# Side-chain edits in a minibinder against a Marinobacter DUF4124 domain-containing protein

The binder covers a surface of the Marinobacter DUF4124 domain-containing protein where helices meet a short strand. Hydrophobic side chains lie among arginines, histidines and a lysine, so the site is both nonpolar and basic.

Target sequence: MKGLLIPLLLLVTPITQAGAYRWVDENGQTHFGDRPPANAVADEVRLETAPPNLDAAASERKQRVSEFLEQSEKERAAREKNQAGQEARAAKLKAHCEALEARLKHLKSVSGIYRLNKEGERVFVNDEENERIRKEFRARVQSECEV

Starting minibinder, 67 residues: SDVIVALEFPTDDGVTTLRMTLDEARELIRELGPDGTVVFDYNDDDPDLPEDDPLYFSVPAAAVLAD

Backbone model:
């Protein structure tokens, strides 16, 4: 681990605050200063830990709310996209398995399986191949549809 | 069901063959009567994996109404 030593340049300026005051003069004008007149009612303005003015704090809160809302919208959109993708894959698998199961159901009621020759005529498979094909199809349905 | 079948039914010109879904075939069989044959393609339904050696099986049209 290599530490980075940043030299701390301490420019110590004296924090000399005799207090800042706000007062209203005889003409109704507002003044700020460190020595209010003796005949005025002055309110002390604390500047020792000058907080961000209200406009800056309000602006920061507004930006933080905006960033939260933007992030929340992005997360919602990502969840919706992911869920839509999952639903599409599930629907495709369901349709595929329904088609296979329908074939399996009717395969049980048939008396023969056949191919077409070059002339378009039916050539039925023998009993051994028939049994093999039926067995393989049942296994395929079980493997692909896990039922 | 989205299973595609061939419905074969007799006409005055011989046997007419139509490709449709199994559900459509059932509807047409109910309209025309059960005198035909329904042919299933044993091959995979996946349009991305066509079979080079197709197998078929057929049932009487009445058999598909027994659902």
């Amino acid at each position: 681990m290599k530490g980075l030593l940043i030299p701390l340049l301490l420019l110590v300026t004296p924090i000399t605050q005799a207090g800042a005051y706000r007062w209203v003069d005889e003409n109704g004008q507002t003044h700020f200063g460190d020595r209010p007149p003796a005949n005025a009612v002055a309110d002390e303005v604390r500047l020792e830990t000058a907080p961000p003015n209200l406009d800056a704090a309000a602006s920061e809160r507004k930006q933080r709310v905006s960033e939260f809302l933007e992030q929340s919208e992005k997360e919602r959109a990502a969840r919706e996209k992911n869920q839509a993708g999952q639903e599409a894959r599930a629907a495709k698998l369901k349709a595929h398995c329904e088609a296979l199961e329908a074939r399996l159901k009717h395969l049980k009621s048939v008396s023969g399986i056949y191919r077409l020759n070059k002339e378009g005529e039916r050539v039925f498979v023998n009993d051994e191949e028939n049994e093999r094909i039926r067995k393989e199809f049942r296994a395929r349905v079980q493997s692909e549809c896990e039922v | 069901s989205d299973v595609i079948v061939a419905l074969e039914f007799p006409t005055d010109d011989g046997v007419t063959t139509l490709r449709m879904t199994l559900d459509e075939a059932r509807e047409l069989i109910r309209e025309l009567g059960p005198d035909g044959t329904v042919v299933f393609d044993y091959n995979d339904d996946d349009p991305d994996l066509p079979e080079d050696d197709p197998l078929y099986f057929s049932v009487p049209a009445a058999a598909v109404l027994a659902d």

At the start, binder Tyr56 pairs its backbone with that of target Tyr114, while binder Leu55 and Phe57 fill the adjoining surface. Acidic binder residues form salt bridges with target Arg103, Lys105, Arg115 and Arg122.

All structures and outcomes here reflect a model's prediction of the interface, not laboratory measurement. Each mutant is made from and compared with the parent, the best design so far. Edits always refer to the binder.

## 1. Asp44Gly and Pro54Arg

The mutant carrying Asp44Gly and Pro54Arg far outperforms the starting design in silico and becomes the parent. Both loop positions remain peripheral, with 44 grazing target Arg103 and 54 grazing target Tyr114 and Arg115. Binder Tyr42 gains contact with target Leu107. Adding glycine and removing proline may let the loops settle differently, but the two contributions cannot be separated here.

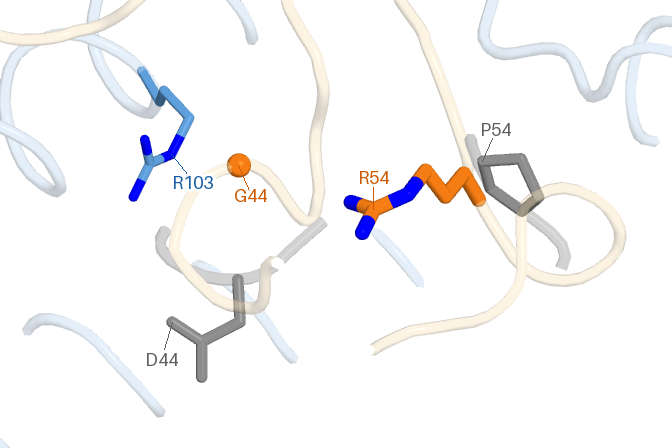
Asp44Gly and Pro54Arg with target Arg103, the old binder laid onto the new pose, showing old side chains in gray, new ones in orange and target residues in blue. Dashes in these pictures mark polar contacts in a single prediction; the description keeps to bonds found in a majority of the models.

## 2. Asp41Gln and Glu51Met

Combining Asp41Gln with Glu51Met gives a mutant that underperforms in silico. Position 41 goes from light contact with target Arg103 to a backbone hydrogen bond, position 51 loses its marginal contact with target Leu116, and binder Phe57 gains target Ile113. Removing two negative charges near a basic surface may outweigh these gains.

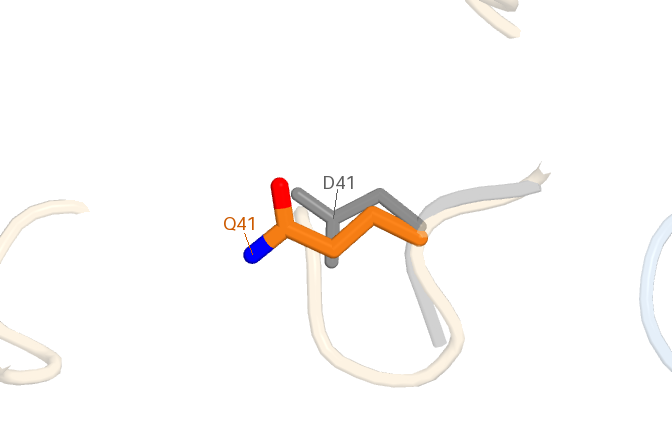
Asp41Gln, with no target residue close enough to be drawn.

## 3. Leu55Glu and Asp67Gln

With Leu55Glu and Asp67Gln, the design underperforms severely in silico, and the binder can no longer be placed reliably. In the parent, Leu55 rests against target Ile113, Arg115 and Ile133, whereas Asp67 only brushes target Lys105. A carboxylate between isoleucines is the likelier problem, although neither edit is tested alone.

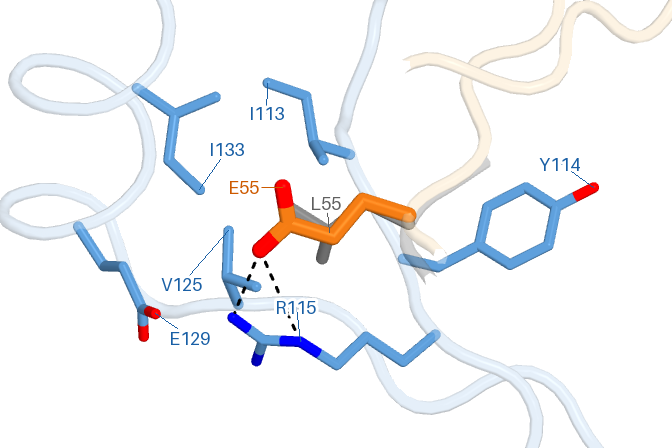
Leu55Glu among target Ile113, Arg115, Val125 and Ile133.

## 4. Leu55Tyr and Val59Ala

The Leu55Tyr and Val59Ala mutant underperforms the parent in silico. Tyr55 keeps the leucine's partners, reaches target Val125 and hydrogen-bonds to target Glu129. Ala59, however, gives up the valine's close fit against target His106 and Val110, and binder Ser58 loses its hydrogen bond to target Tyr114. Losses along the binder strand may offset the tyrosine's added reach.

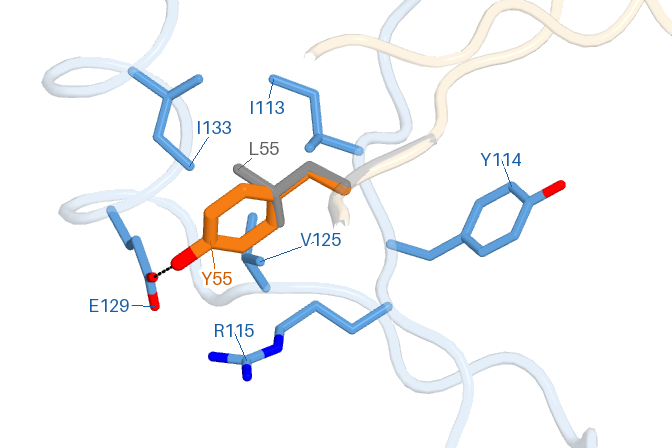
Leu55Tyr with target Ile113, Arg115, Val125, Glu129 and Ile133.

## 5. Arg54Leu

Arg54Leu alone underperforms by a wide margin in silico. Both side chains merely skim target Tyr114 and Arg115, so their direct contacts do not explain the result. Binder Asp41 gains a salt bridge to target Arg103, but binder Phe57 loses target Val110 and binder Ser58 loses its bond to target Tyr114, suggesting an indirect effect on how the strand sits.

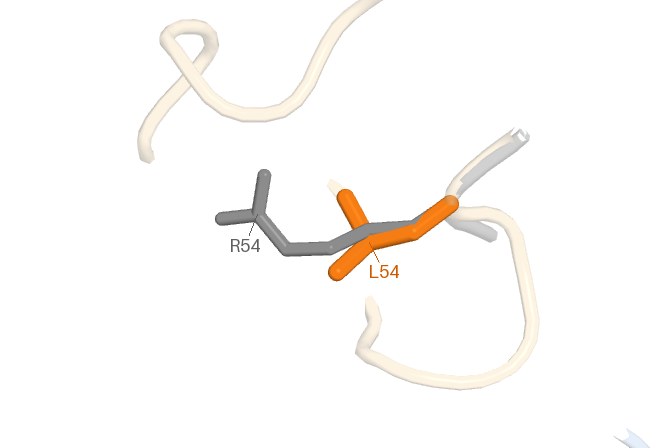
Arg54Leu, with no target residue near enough to appear.

## 6. Tyr56Val

The Tyr56Val mutant greatly underperforms in silico, leaving no dependable model of the complex. The parent's Tyr56 joins target Tyr114 through a backbone hydrogen bond and lies against both that residue and target Leu116. Valine can in principle make the same bond, so the missing aromatic surface is the probable cause.

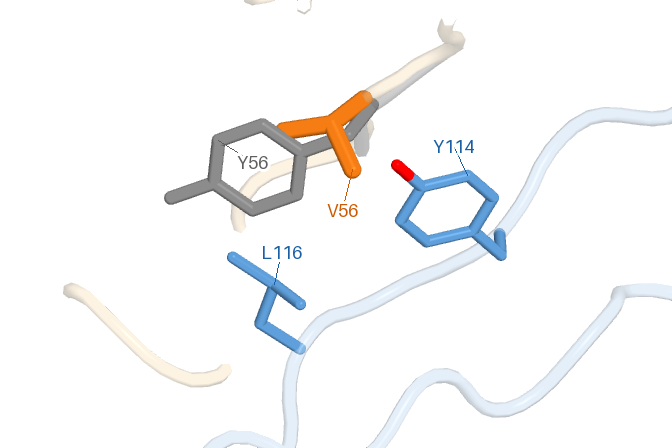
Tyr56Val beside target Tyr114 and Leu116.

## 7. Asp23Ala and Asp52Ala

Together, Asp23Ala and Asp52Ala underperform in silico. Helical position 23 has no persistent target contact in either form. Loop position 52 stays near target Arg115 but loses a faint contact with target Lys118. Binder Tyr42 also loses its contact with target Leu107, and binder Ser58 its bond to target Tyr114. Reduced charge complementarity is again a possible explanation.

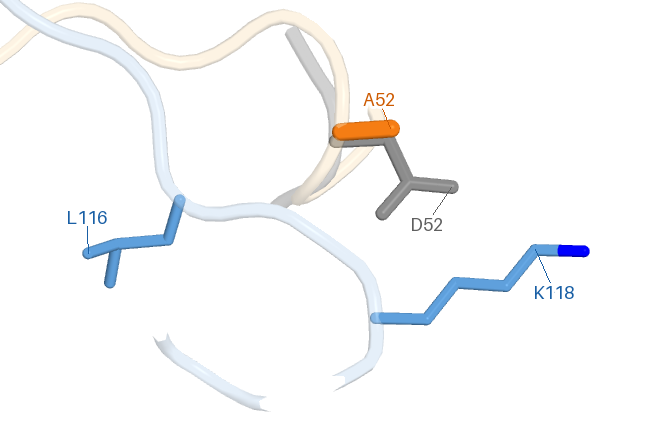
Asp52Ala near target Leu116 and Lys118.

## 8. Leu55Tyr and Phe57Ile

In silico, the mutant with Leu55Tyr and Phe57Ile underperforms heavily. Phe57 spans target Arg103, His106, Leu107 and Val110, of which isoleucine retains only Leu107. Tyr55 adds a hydrogen bond to target Arg115, while contacts shift at binder Ser58 and are lost at binder Tyr42 and Val59. The smaller, branched residue at 57 probably covers the target helix poorly, though the tyrosine may share responsibility.

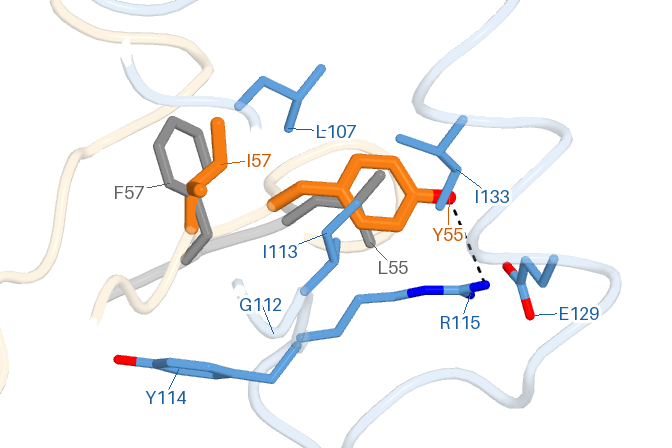
Leu55Tyr and Phe57Ile with target Leu107, Ile113, Arg115 and Ile133.

## 9. Val3Glu and Val59Thr

The pair Val3Glu and Val59Thr outperforms the parent in silico, and both edits are carried forward. Where Val3 meets target Ala99, Glu3 lies along target Arg103 and forms a salt bridge with it. Thr59 sits more loosely against target His106 and Val110 than valine does. The new charge pair is the more plausible source of the gain, but this mutant alone cannot establish that.

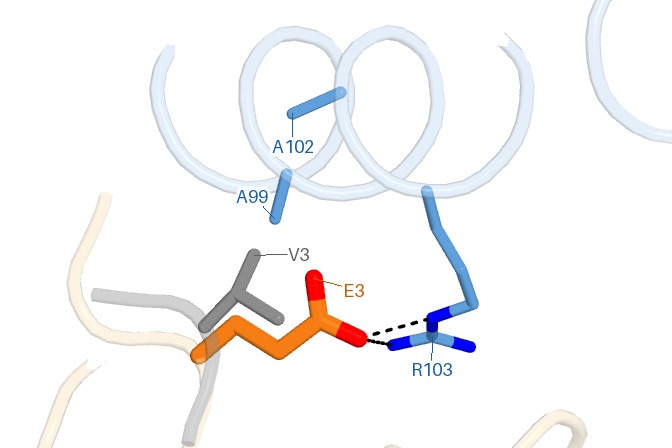
Val3Glu facing target Ala99, Ala102 and Arg103.

## 10. Arg54Lys and Tyr56Glu

Introducing Arg54Lys and Tyr56Glu makes the design underperform drastically in silico, and its position on the target becomes uncertain. Lysine preserves the charge at peripheral position 54, whereas glutamate removes the ring that covers target Tyr114 and Leu116. This agrees with Tyr56Val in pointing to the ring, without excluding a cost from lysine.

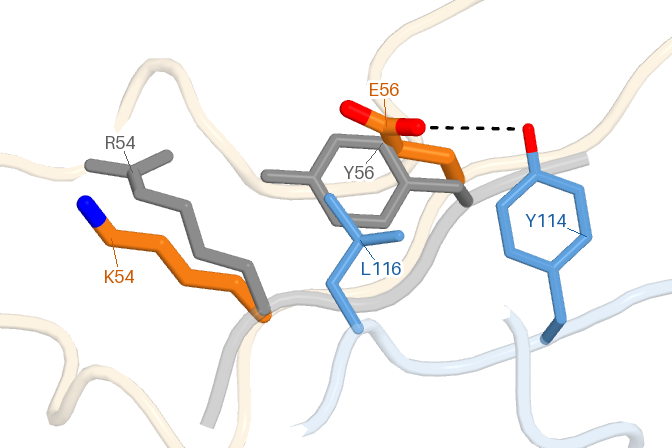
Tyr56Glu and Arg54Lys with target Tyr114 and Leu116.

## 11. Asp41Asn

The single edit Asp41Asn underperforms in silico. Either residue makes only glancing contact with target Arg103, and other contacts are unchanged. Because asparagine keeps aspartate's shape but lacks its charge, the result suggests a longer-range attraction to the basic surface, consistent with the Gln41 mutant.

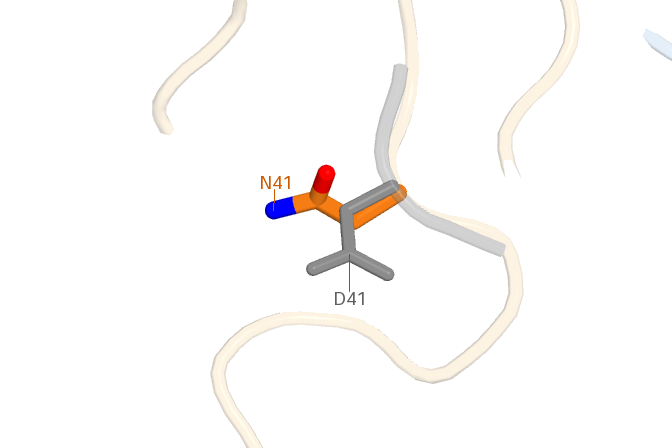
Asp41Asn, with no target residue within drawing distance.

## 12. Leu22Ala and Leu55Tyr

Leu22Ala combined with Leu55Tyr strongly underperforms in silico. Tyr55 hydrogen-bonds to target Arg115 and Glu129, but position 22 loses its slight contact with target His106, and binder Glu3 fits less closely against target Arg103. Shortening a helical leucine may disturb the binder's own fold. The tyrosine also remains suspect, since it underperforms alongside three different partner edits.

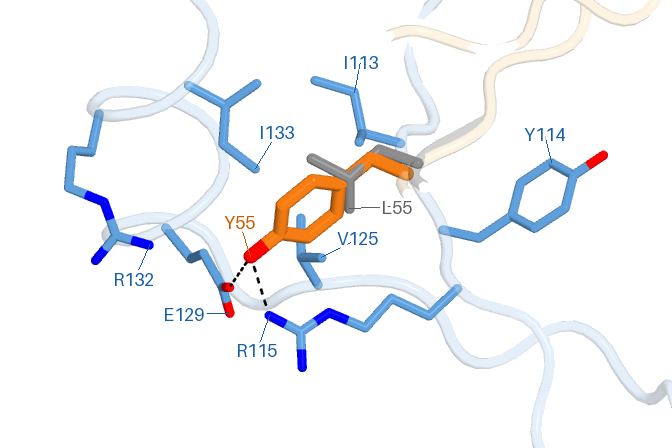
Leu55Tyr surrounded by target Ile113, Arg115, Glu129, Arg132 and Ile133.

## 13. Ser58Tyr and Thr59Val

A mutant bearing Ser58Tyr and Thr59Val underperforms in silico. Tyr58 trades the serine's hydrogen bond to target Tyr114 for broader contact with target Tyr114, Arg122 and Phe124. Position 59 stays loosely engaged. The small hydrogen-bonding residue may suit this strand position better than a bulky ring.

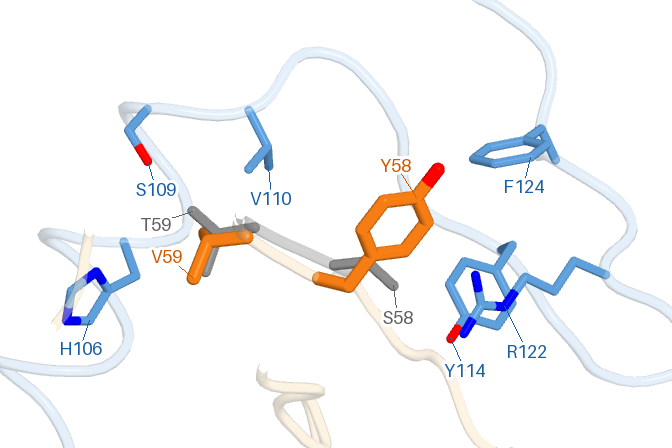
Ser58Tyr and Thr59Val with target His106, Val110, Tyr114, Arg122 and Phe124.

## 14. Thr59Val

On its own, Thr59Val roughly matches the parent in silico, so Thr59 is retained. Valine restores a closer fit against target His106 and Val110 without evident benefit. This points to Val3Glu as the source of the gain in mutant 9, and to Ser58Tyr as the cause of the loss in mutant 13.

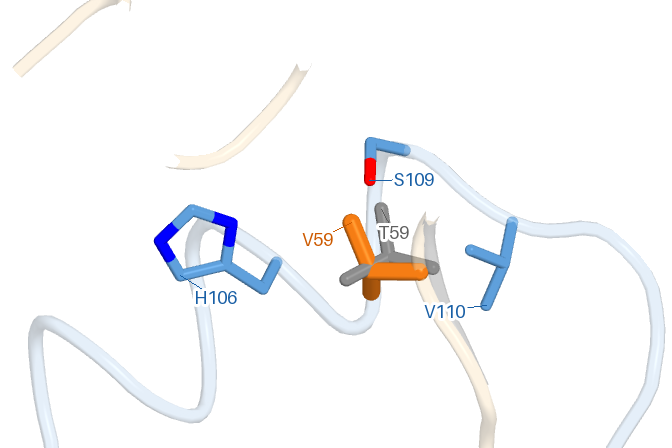
Thr59Val against target His106, Ser109 and Val110.

## 15. Ala63Val

With Ala63Val, the design underperforms sharply in silico. The helical alanine just reaches target His106, while valine presses against target Ser109. Binder Ser58 exchanges its bond to target Tyr114 for a backbone bond to target Ser111, binder Phe57 gains target Ile113, and binder Glu3 loses its close fit against target Arg103. These scattered changes suggest that the extra bulk shifts the binder.

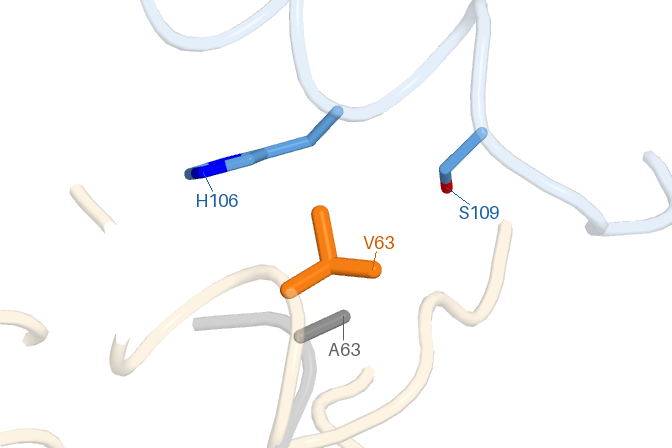
Ala63Val next to target His106 and Ser109.

## 16. Tyr42Leu

Tyr42Leu outperforms the parent in silico and is kept. Leucine preserves the backbone hydrogen bond to target Arg103 and the contact with target Phe137, but gives up target Leu107 and Ile133, including a hydrogen bond to the latter's backbone. Binder Leu42 and Phe40 now lie against target Arg103, and binder Asp45 reaches target His96. The shorter side chain may let this loop approach the target helix.

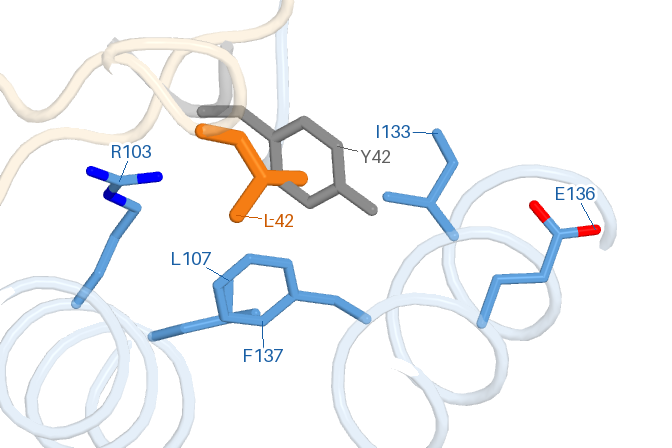
Tyr42Leu with target Arg103, Leu107, Ile133 and Phe137.

## Final design and target preferences

The best design is mutant 16, carrying Val3Glu, Tyr42Leu, Asp44Gly, Pro54Arg and Val59Thr. It far outperforms the start in silico, and its interface is predicted with confidence.

Final sequence: SDEIVALEFPTDDGVTTLRMTLDEARELIRELGPDGTVVFDLNGDDPDLPEDDRLYFSTPAAAVLAD

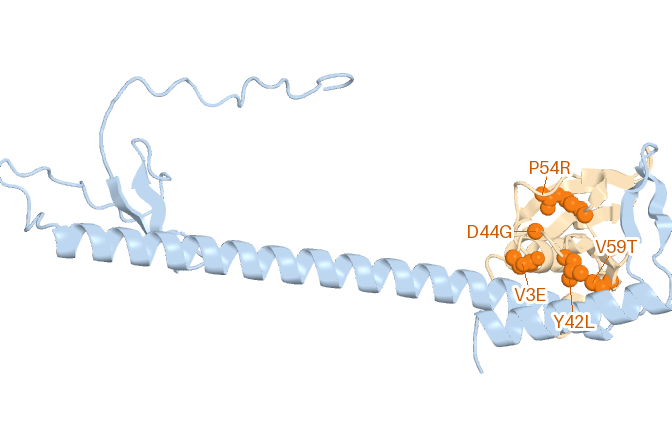
The whole final complex, with the target in pale blue, the binder in pale orange and side chains that differ from the start as orange spheres.

The predictions favor an interface built on binder residues 55 to 58. It has leucine against target Ile113 and Ile133, tyrosine over target Tyr114 and Leu116, phenylalanine across the target helix, and serine hydrogen-bonded to target Tyr114. Around this core they favor negative charge, with binder Glu3, Asp41 and Asp45 near target Arg103. Binder Glu8 and Asp67 supply outer salt bridges to target Arg122 and Lys105.

Elsewhere in the binder, they prefer leucine to tyrosine at 42, arginine to leucine at 54 and alanine to valine at 63, while 59 accepts threonine or valine. They disfavor removing the ring at 56, neutralizing 41 or enlarging 58. On the weaker evidence of paired edits, they also disfavor glutamate or tyrosine at 55 and isoleucine at 57, even where the mutant gains new contacts.